The target is a nitroreductase family deazaflavin-dependent oxidoreductase from Anaerolineae.

Target sequence: MEDRSEIPFLYLTTTGWKSGQPHQIEIWFTALEDCFYIIAERGEKTHWVQNVRRQPAITFRVGEQMFKGTARMVEAEQEPQLHRQIQALSEAKYGWGDGLVVELKPKQKV

Starting antibody Fv, numbered sequentially along each chain: VH: EVQLQESGPSLVKPSQTLSLTCSVTGDSVTSGMWNWIRKFPGNKLEYMGYIMRLGYTSYSPSLKSRISITRDTSKNQHYLQLNSVTSEDTATYYCASVIGKRQRAMRYWGQGTTLTVSS VL: DIVMTQSHKFMSTSVGHRVSITCKASQDVSEYLAWYQQKPGQSPKLLIYWADERFTGVPDRFTGSGSGTDFTLTISNVQSEDLADYFCQQVFQSPYTFGGGTKLEIK

A model of the two together, with the target as the first chain:
Amino acid sequence: MEDRSEIPFLYLTTTGWKSGQPHQIEIWFTALEDCFYIIAERGEKTHWVQNVRRQPAITFRVGEQMFKGTARMVEAEQEPQLHRQIQALSEAKYGWGDGLVVELKPKQKV
Amino acid sequence: EVQLQESGPSLVKPSQTLSLTCSVTGDSVTSGMWNWIRKFPGNKLEYMGYIMRLGYTSYSPSLKSRISITRDTSKNQHYLQLNSVTSEDTATYYCASVIGKRQRAMRYWGQGTTLTVSS
Amino acid sequence: DIVMTQSHKFMSTSVGHRVSITCKASQDVSEYLAWYQQKPGQSPKLLIYWADERFTGVPDRFTGSGSGTDFTLTISNVQSEDLADYFCQQVFQSPYTFGGGTKLEIK
């Protein structure tokens, strides 16, 4: 996985769970191994989190590279080592790492 | 508590470079997102751009050829430079920072500094 | 650029009344909308973020609503100190553009 640590934003497109329409957001991210990780400050209240739970198939862009992939929640209770590692990476990159951790696993470059 | 204060000249001649300083206390300019906004005499706000952690910048497309935002971590300041000014750049200039480190709503604003471009 | 439109440049009301200020985005900005109050001679102050979250210390008579493209700031029980300009701003993607502003006048 190419290291994109100097790029500050990832652009995530989700499907609106009520509307069925695409929703794009600009969000901070980190990369680890084959995946990208984003963190929701509002946790479950966040509209794009609700969208991801209903439709985990997503599209996202880092720099000029587009990906299709899947999103999943990283729960501290179930994956404590990964969760802690992602928070530390975000803290190192942005000075912040608290919130609901979401993994974006790329399936294909577009 | 984060505090921001703009400083710089109040008058600049056409074709010169406008240079303003934002002094920051209560947080480090190496964290978060640090923004410049201006308000024209007609009461309209224009978002100009930002500098954020790791030195990444983003500028409004209408200004991209003339604008530069930089910082000096040792002085805890960030700077706005706008080249080749005209009378249309006359405005009150604000520096602003966001809620927390990742929220993009502008929580903290400087008092603003009025800059006039005139012969 | 995402264009933010506040259709009323001026609004006039009386103390104790209710007023609603609208803001429309040229494209979907989800919940990433902030409202500011700027009183004469002062810097802007944050009122609402995430479209409907009241910032700390803001009186509960200020209410934000909306999502996507249509947003409203409602001021109930208007007070004389609410004389100000009100601006919306999308914080969805850079450049984080502002609406044209609405000046609230108190009769």

Every structure and binding change here comes from a computer prediction, not a measurement.

The first mutant combines heavy-chain R104F with light-chain E31G and Y32A. Arg104 forms a salt bridge with the target's Glu26, Glu31 engages its Arg42 and His47, and Tyr32 grazes its Ile25 and Trp48. With these changes, the binder's predicted hold on the target loosens. No reliable binding position emerges, so the new contacts are unknown, though removing charged partners on both chains is a plausible cause.

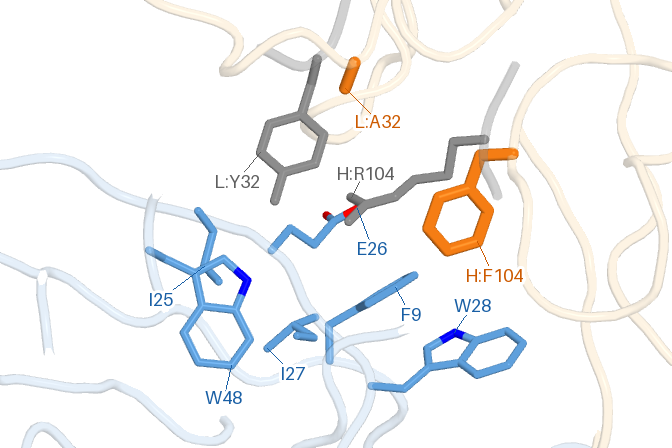
Heavy-chain R104F and light-chain Y32A near the target's Ile25, Glu26 and Trp48, with old side chains in gray, new ones in orange and target residues in blue. These views use one predicted model apiece and draw its polar contacts as dashes; the text follows the consensus of the predictions, so the two can differ.

Light-chain Y32D, on its own, swaps the ring that brushes the target's Ile25 and Trp48 for a short acid. The change is predicted to be binding-neutral. Asp32 makes no lasting contact, which suggests the tyrosine contributes little in this design.

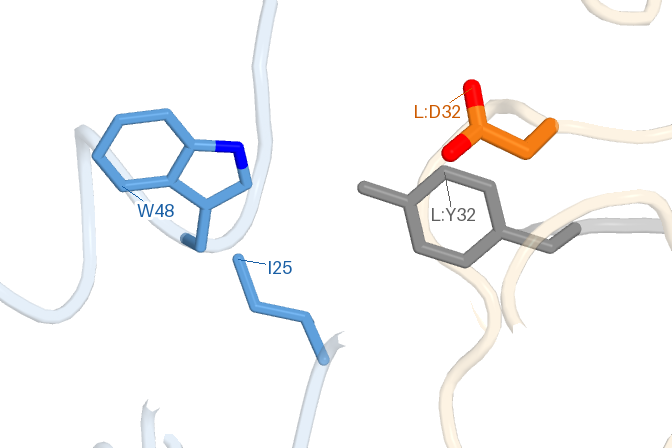
Light-chain Y32D beside the target's Ile25 and Trp48.

Next come light-chain D28N, Y32F, E53Y and F92T. Asp28 hydrogen-bonds to the target's His23, Glu53 pairs with its Arg42, and Tyr32 and Phe92 lie near its Ile25. With this set, modelled binding weakens. The complex is too uncertain to read. Losing acids that face histidine and arginine could matter, but no change is isolated.

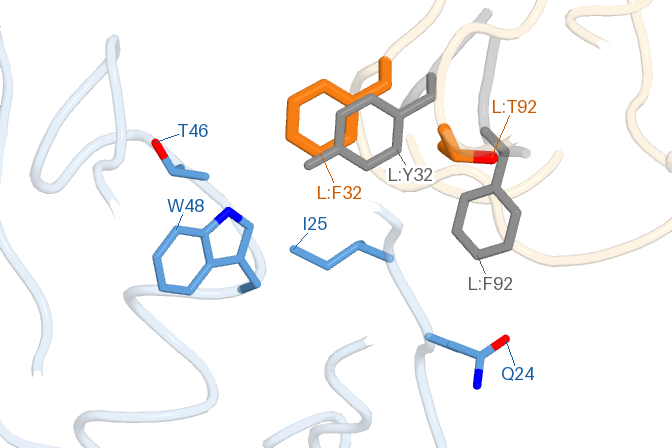
Light-chain F92T and Y32F with the target's Gln24, Ile25 and Trp48.

Light-chain F92N replaces a ring resting against Gln24 and Ile25, on one of the target's strands, with a small amide. The predicted interaction benefits greatly. Asn92 still touches Ile25, but it also hydrogen-bonds to the backbone of Gln24, and its own backbone bonds to that of Glu26. Its light-chain neighbours Gln93 and Ser94 gain hydrogen bonds to the same strand, and Glu31 gains one to the backbone of the target's His47. The smaller, polar residue probably lets the loop settle against the strand's exposed backbone. This mutant becomes the reference.

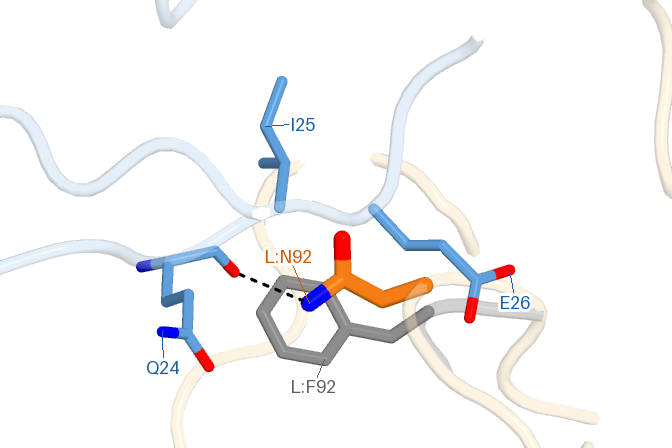
Light-chain F92N against the target's Gln24, Ile25 and Glu26.

Heavy-chain R53I is then joined by light-chain W50R and Y96F. Arg53 hydrogen-bonds to the backbone of Ala92 and Lys93 in a target helix, Trp50 lies against the target's Glu41 and Arg42, and Tyr96 bonds to its Glu26. The computed hold loosens sharply. Ile53 keeps only a contact with Tyr94, Phe96 lacks the hydroxyl for Glu26, and Arg50 puts a positive charge beside Arg42, which loses its salt bridge to light-chain Asp52. Repulsion and missing hydrogen bonds may both contribute.

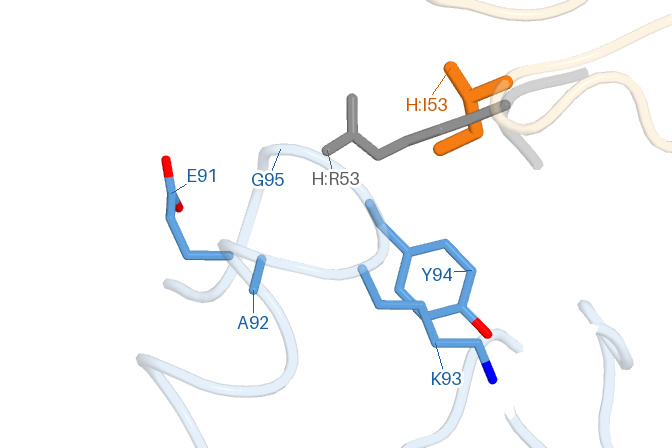
Heavy-chain R53I near the target's Ala92, Lys93 and Tyr94.

Light-chain D52K, E53N and N92K alter the acids that pair with the target's Arg42 and the asparagine that bonds to its strand. The combination is a large predicted loss for binding. The model cannot place this antibody with any certainty. Turning an acidic patch positive opposite an arginine is a likely problem, as is giving up Asn92.

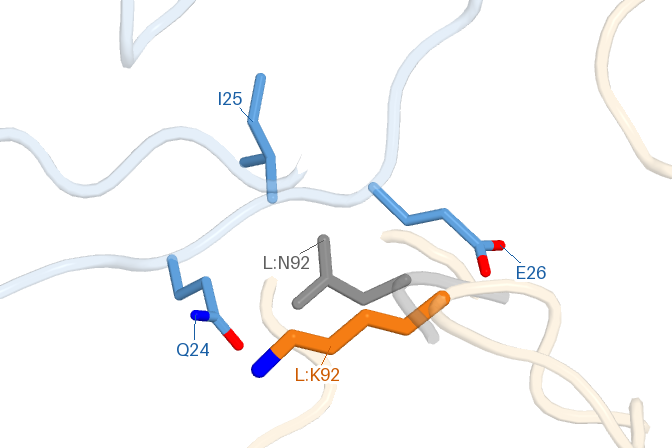
Light-chain N92K with the target's Gln24, Ile25 and Glu26.

On the heavy chain, L54R, Y56W, K101R and R102Y come together. Leu54 skims the target's Ser5 and Lys93, Tyr56 touches its Pro8, and Lys101 and Arg102 sit near its Trp28 and Trp96. With these changes, predicted binding improves. Arg54 hydrogen-bonds to the backbone of Ser5, while Trp56 bonds to that of Glu6 and spreads across Glu6, Pro8, Lys93 and Tyr94. Arg101 only brushes Trp96, and Tyr102 finds no consistent partner. The contacts point to positions 54 and 56, although neither is tested alone. All four changes enter the reference.

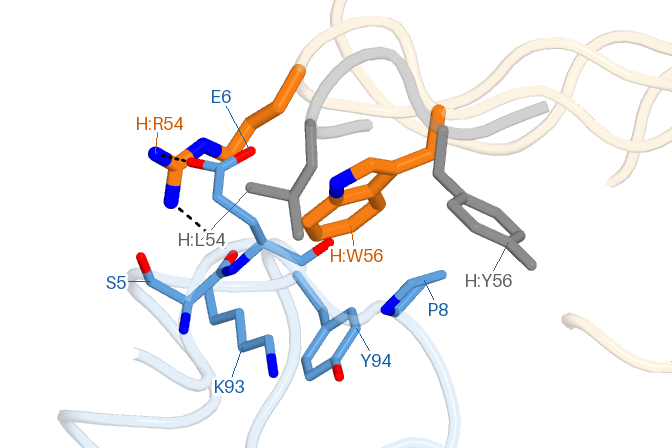
Heavy-chain Y56W and L54R among the target's Ser5, Glu6, Pro8, Lys93 and Tyr94.

Light-chain N92Y puts a ring in place of the amide that sits along the target's Gln24, Ile25 and Glu26. The modelled interaction suffers badly. Tyr92 still hydrogen-bonds to the Gln24 backbone, but the backbone pairing with Glu26 disappears, as do the bonds from light-chain Gln93 to Gln24 and from Glu31 to the His47 backbone. Like the original phenylalanine, tyrosine seems too bulky to let the surrounding loops seat properly.

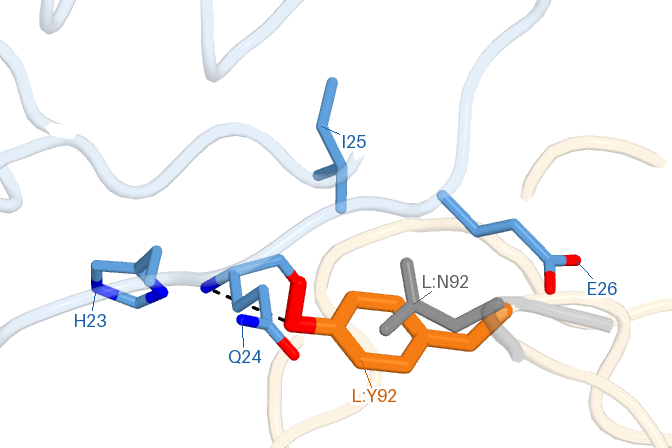
Light-chain N92Y along the target's His23, Gln24, Ile25 and Glu26.

One position along, light-chain Q93F replaces a glutamine that touches the target's Tyr11 and hydrogen-bonds to its Gln24. The expected hold is essentially unchanged. Phe93 covers Tyr11, Gln24, Ile25 and Glu26, but the glutamine's hydrogen bond goes, along with the backbone pairing between light-chain Asn92 and Glu26. Broader packing may roughly offset those losses.

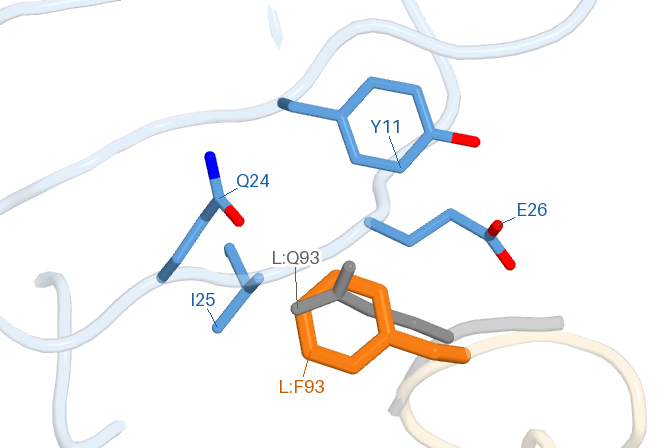
Light-chain Q93F with the target's Tyr11, Gln24, Ile25 and Glu26.

Light-chain S94A removes the hydroxyl from a serine whose backbone bonds to the target's Glu26. It is computed to be binding-neutral. Ala94 makes the same bond, which makes sense for a contact that does not use the side chain.

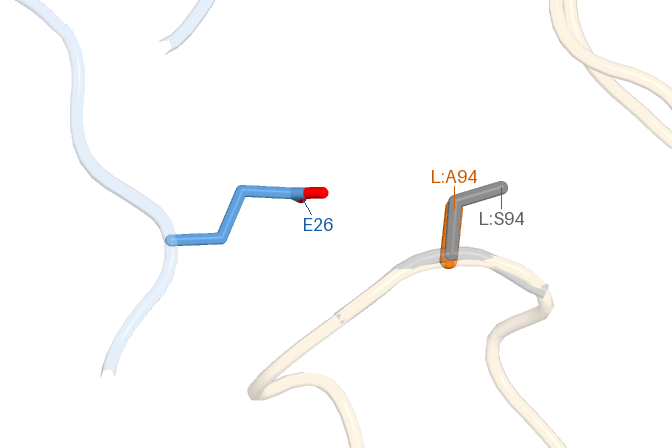
Light-chain S94A beside the target's Glu26.

Another mutant carries heavy-chain R53I and W56L with light-chain E31W. Arg53 and Trp56 bond to the target's backbone at Ala92, Lys93 and Glu6, while Glu31 holds its Arg42 and His47. Predicted binding weakens greatly. Ile53 touches only Lys93, Leu56 only Glu6 and Pro8, and Trp31 only His47. Heavy-chain Arg54 also lets go of Ser5. Nonpolar contact apparently cannot stand in for these hydrogen bonds and the salt bridge, though each change's share is unknown.

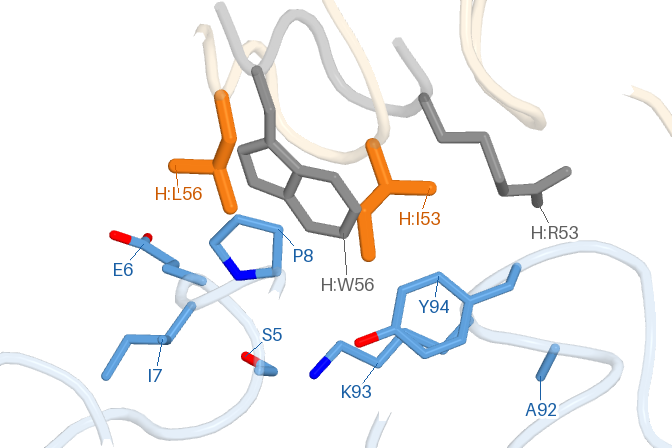
Heavy-chain W56L and R53I near the target's Glu6, Pro8, Ala92, Lys93 and Tyr94.

Light-chain Y96R exchanges a tyrosine that hydrogen-bonds to the target's Glu26 for a positive side chain. The predicted interaction is largely unaffected. Arg96 forms a salt bridge with Glu26, and light-chain Ser94 adds a side-chain bond to it, while Glu31 loses a bond to the target's His47. This looks like an even trade of polar contacts.

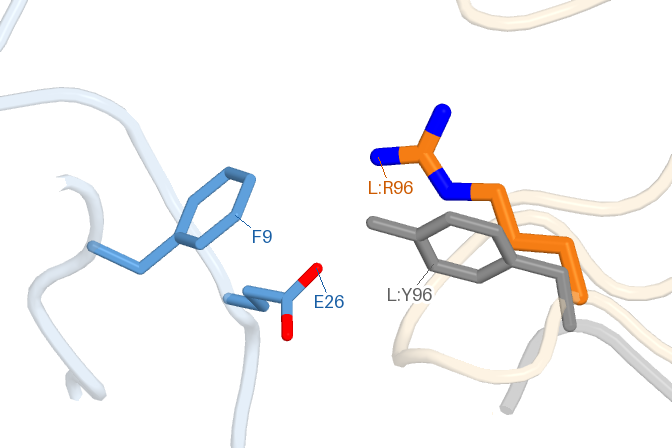
Light-chain Y96R near the target's Phe9 and Glu26.

Light-chain Q93F and Y96R are now combined with P95N. In the reference, Gln93 meets the target's Tyr11 and Gln24, Tyr96 bonds to its Glu26, and Pro95 has no regular contact. The modelled hold tightens. Phe93 lies over Tyr11, Gln24 and Glu26, and light-chain Ser94 gains a side-chain bond to Glu26. Asn92 reaches the Glu26 backbone through its side chain instead of its own backbone. Arg96 only grazes Glu26, and Asn95 stays out of contact.

Since Q93F and Y96R are each neutral alone, removing the proline may let the loop adjust, or the changes may simply work better together. This mutant is the new reference.

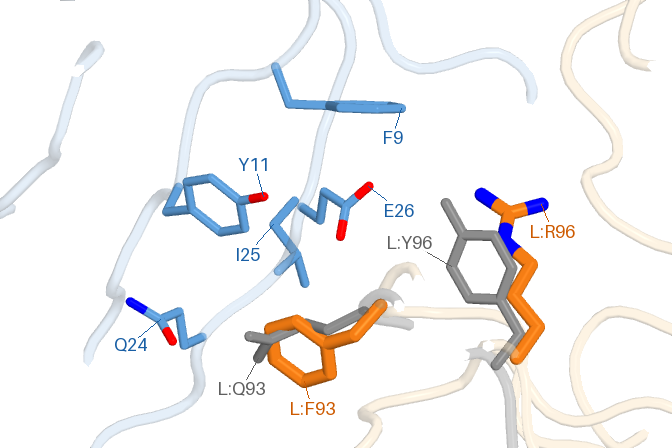
Light-chain Q93F and Y96R with the target's Tyr11, Gln24 and Glu26.

Heavy-chain M52Y and R104N come next, with light-chain S94N. Met52 nestles among the target's Phe9, Trp28 and Tyr94, and both Arg104 and Ser94 hydrogen-bond to its Glu26. Together they are a major computed loss for binding. Tyr52 touches Pro8 and Tyr94, Asn104 bonds to Glu41 instead of Glu26, and Asn94 makes only glancing contacts. Heavy-chain Trp56 loses Glu6 and Lys93. The rigid ring may crowd that tryptophan just as Glu26 is losing its partners.

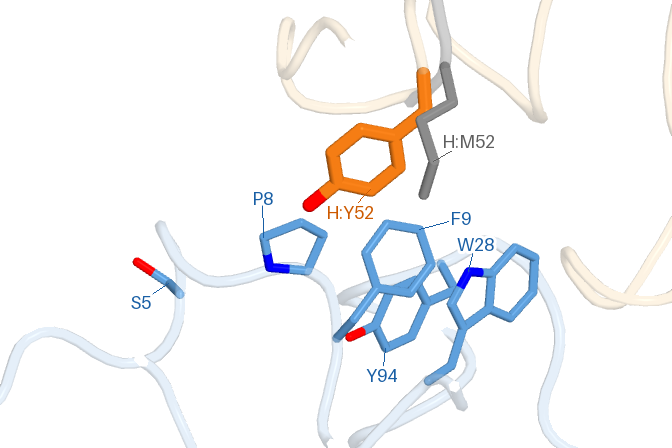
Heavy-chain M52Y among the target's Pro8, Phe9, Trp28 and Tyr94.

Heavy-chain Q103R lengthens a residue that only just reaches the target's Glu41. With it, predicted binding holds steady. Arg103 rests against Glu41, and light-chain Tyr32 picks up contact with the target's Trp48. No salt bridge forms despite the opposite charges, which may explain the lack of benefit.

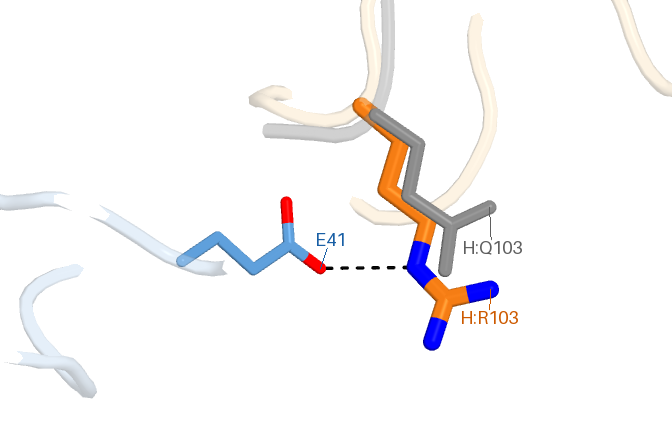
Heavy-chain Q103R beside the target's Glu41.

Heavy-chain M33Y, M52I and M106L replace three methionines, of which only Met52 keeps steady contact with the target, at Phe9, Trp28 and Tyr94. The expected interaction is about the same. Tyr33 leans on Trp28 and hydrogen-bonds to it, but Ile52 makes only light contact, and heavy-chain Trp56 loses its bond to Glu6. Leu106 remains clear of the target. The gains and losses plausibly cancel.

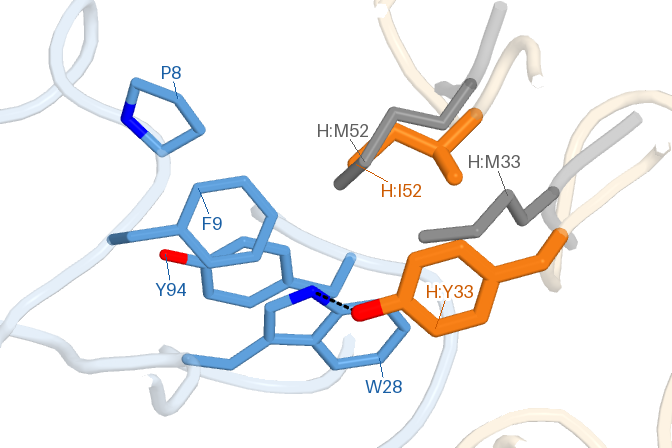
Heavy-chain M52I and M33Y near the target's Phe9, Trp28 and Tyr94.

Heavy-chain R54F is paired with light-chain D52S and S94I. Arg54 bonds to the backbone of the target's Ser5, Asp52 pairs with its Arg42, and Ser94 bonds to its Glu26. The predicted hold loosens dramatically. Phe54 retains only a contact with Lys93, Ser52 has no stable partner, and Ile94 touches Phe9 instead of Glu26. Light-chain Glu53 also loses a salt bridge with the target's Lys45. Shedding polar contacts at separate sites at once is the likely cost.

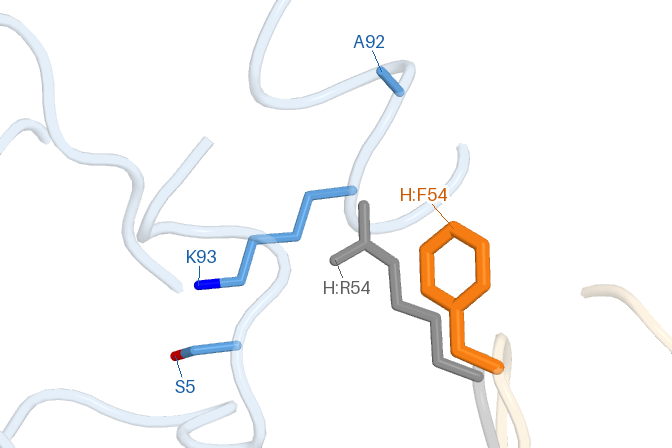
Heavy-chain R54F near the target's Ser5, Ala92 and Lys93.

Heavy-chain R54L comes with light-chain E53D, N92S and S94Q. Arg54 holds the target's Ser5, Glu53 bridges to its Arg42 and Lys45, and Asn92 and Ser94 bond along its Gln24 to Glu26 strand. The set is a modelled loss for binding. Asp53 keeps the salt bridges and Gln94 keeps the bonds to Glu26, but Leu54 and Ser92 lose their hydrogen bonds to the target's backbone. That makes those two the likelier causes, with serine perhaps too short to do the asparagine's job.

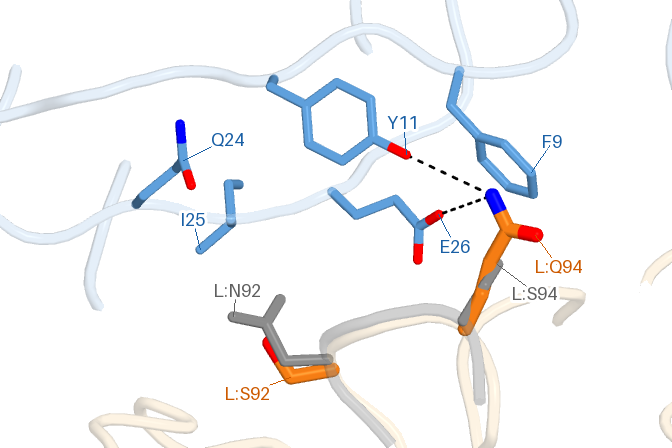
Light-chain S94Q and N92S with the target's Phe9, Gln24, Ile25 and Glu26.

The best design overall carries light-chain F92N, Q93F, P95N and Y96R with heavy-chain L54R, Y56W, K101R and R102Y. It is predicted to bind far better than the starting antibody, with a confidently modelled interface.

Its sequence: VH: EVQLQESGPSLVKPSQTLSLTCSVTGDSVTSGMWNWIRKFPGNKLEYMGYIMRRGWTSYSPSLKSRISITRDTSKNQHYLQLNSVTSEDTATYYCASVIGRYQRAMRYWGQGTTLTVSS VL: DIVMTQSHKFMSTSVGHRVSITCKASQDVSEYLAWYQQKPGQSPKLLIYWADERFTGVPDRFTGSGSGTDFTLTISNVQSEDLADYFCQQVNFSNRTFGGGTKLEIK

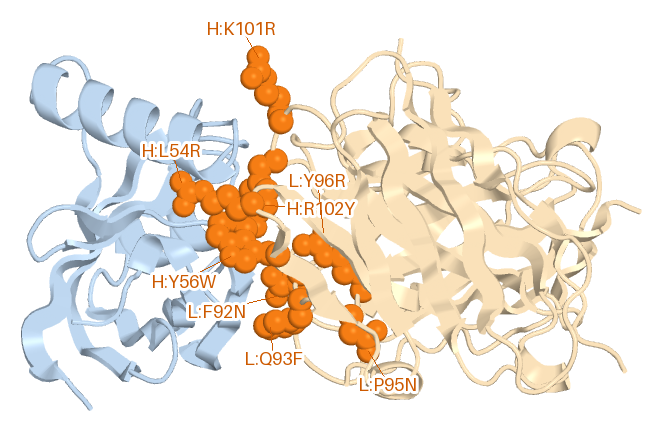
The whole final complex, with the target in pale blue, the binder in pale orange and side chains that differ from the start as orange spheres.

The clearest preference in the predictions is for hydrogen bonds along the target's strand from Gln24 to Glu26. They favor a compact amide, asparagine, at light-chain 92, supported by light-chain Ser94 and heavy-chain Arg104. Light-chain 93 accepts a ring over the target's Tyr11, and the best design combines it with Asn95 and Arg96.

Around the target's Arg42, Lys45 and His47, the predictions favor acids at light-chain 31, 52 and 53, with Trp50 alongside. On the heavy chain, they favor arginines at 53 and 54 to reach the target's backbone at Ala92 and Ser5, and a broad tryptophan at 56 spanning Glu6, Pro8, Lys93 and Tyr94. Heavy-chain Met52 and, in the final model, Tyr102 cover the aromatic surface around the target's Trp28. These preferences rest mostly on grouped changes, so they are less certain position by position.

The changes to avoid, by these predictions, are an aromatic ring at light-chain 92, positive charge facing the target's Arg42, and trading several hydrogen bonds or salt bridges for nonpolar contact.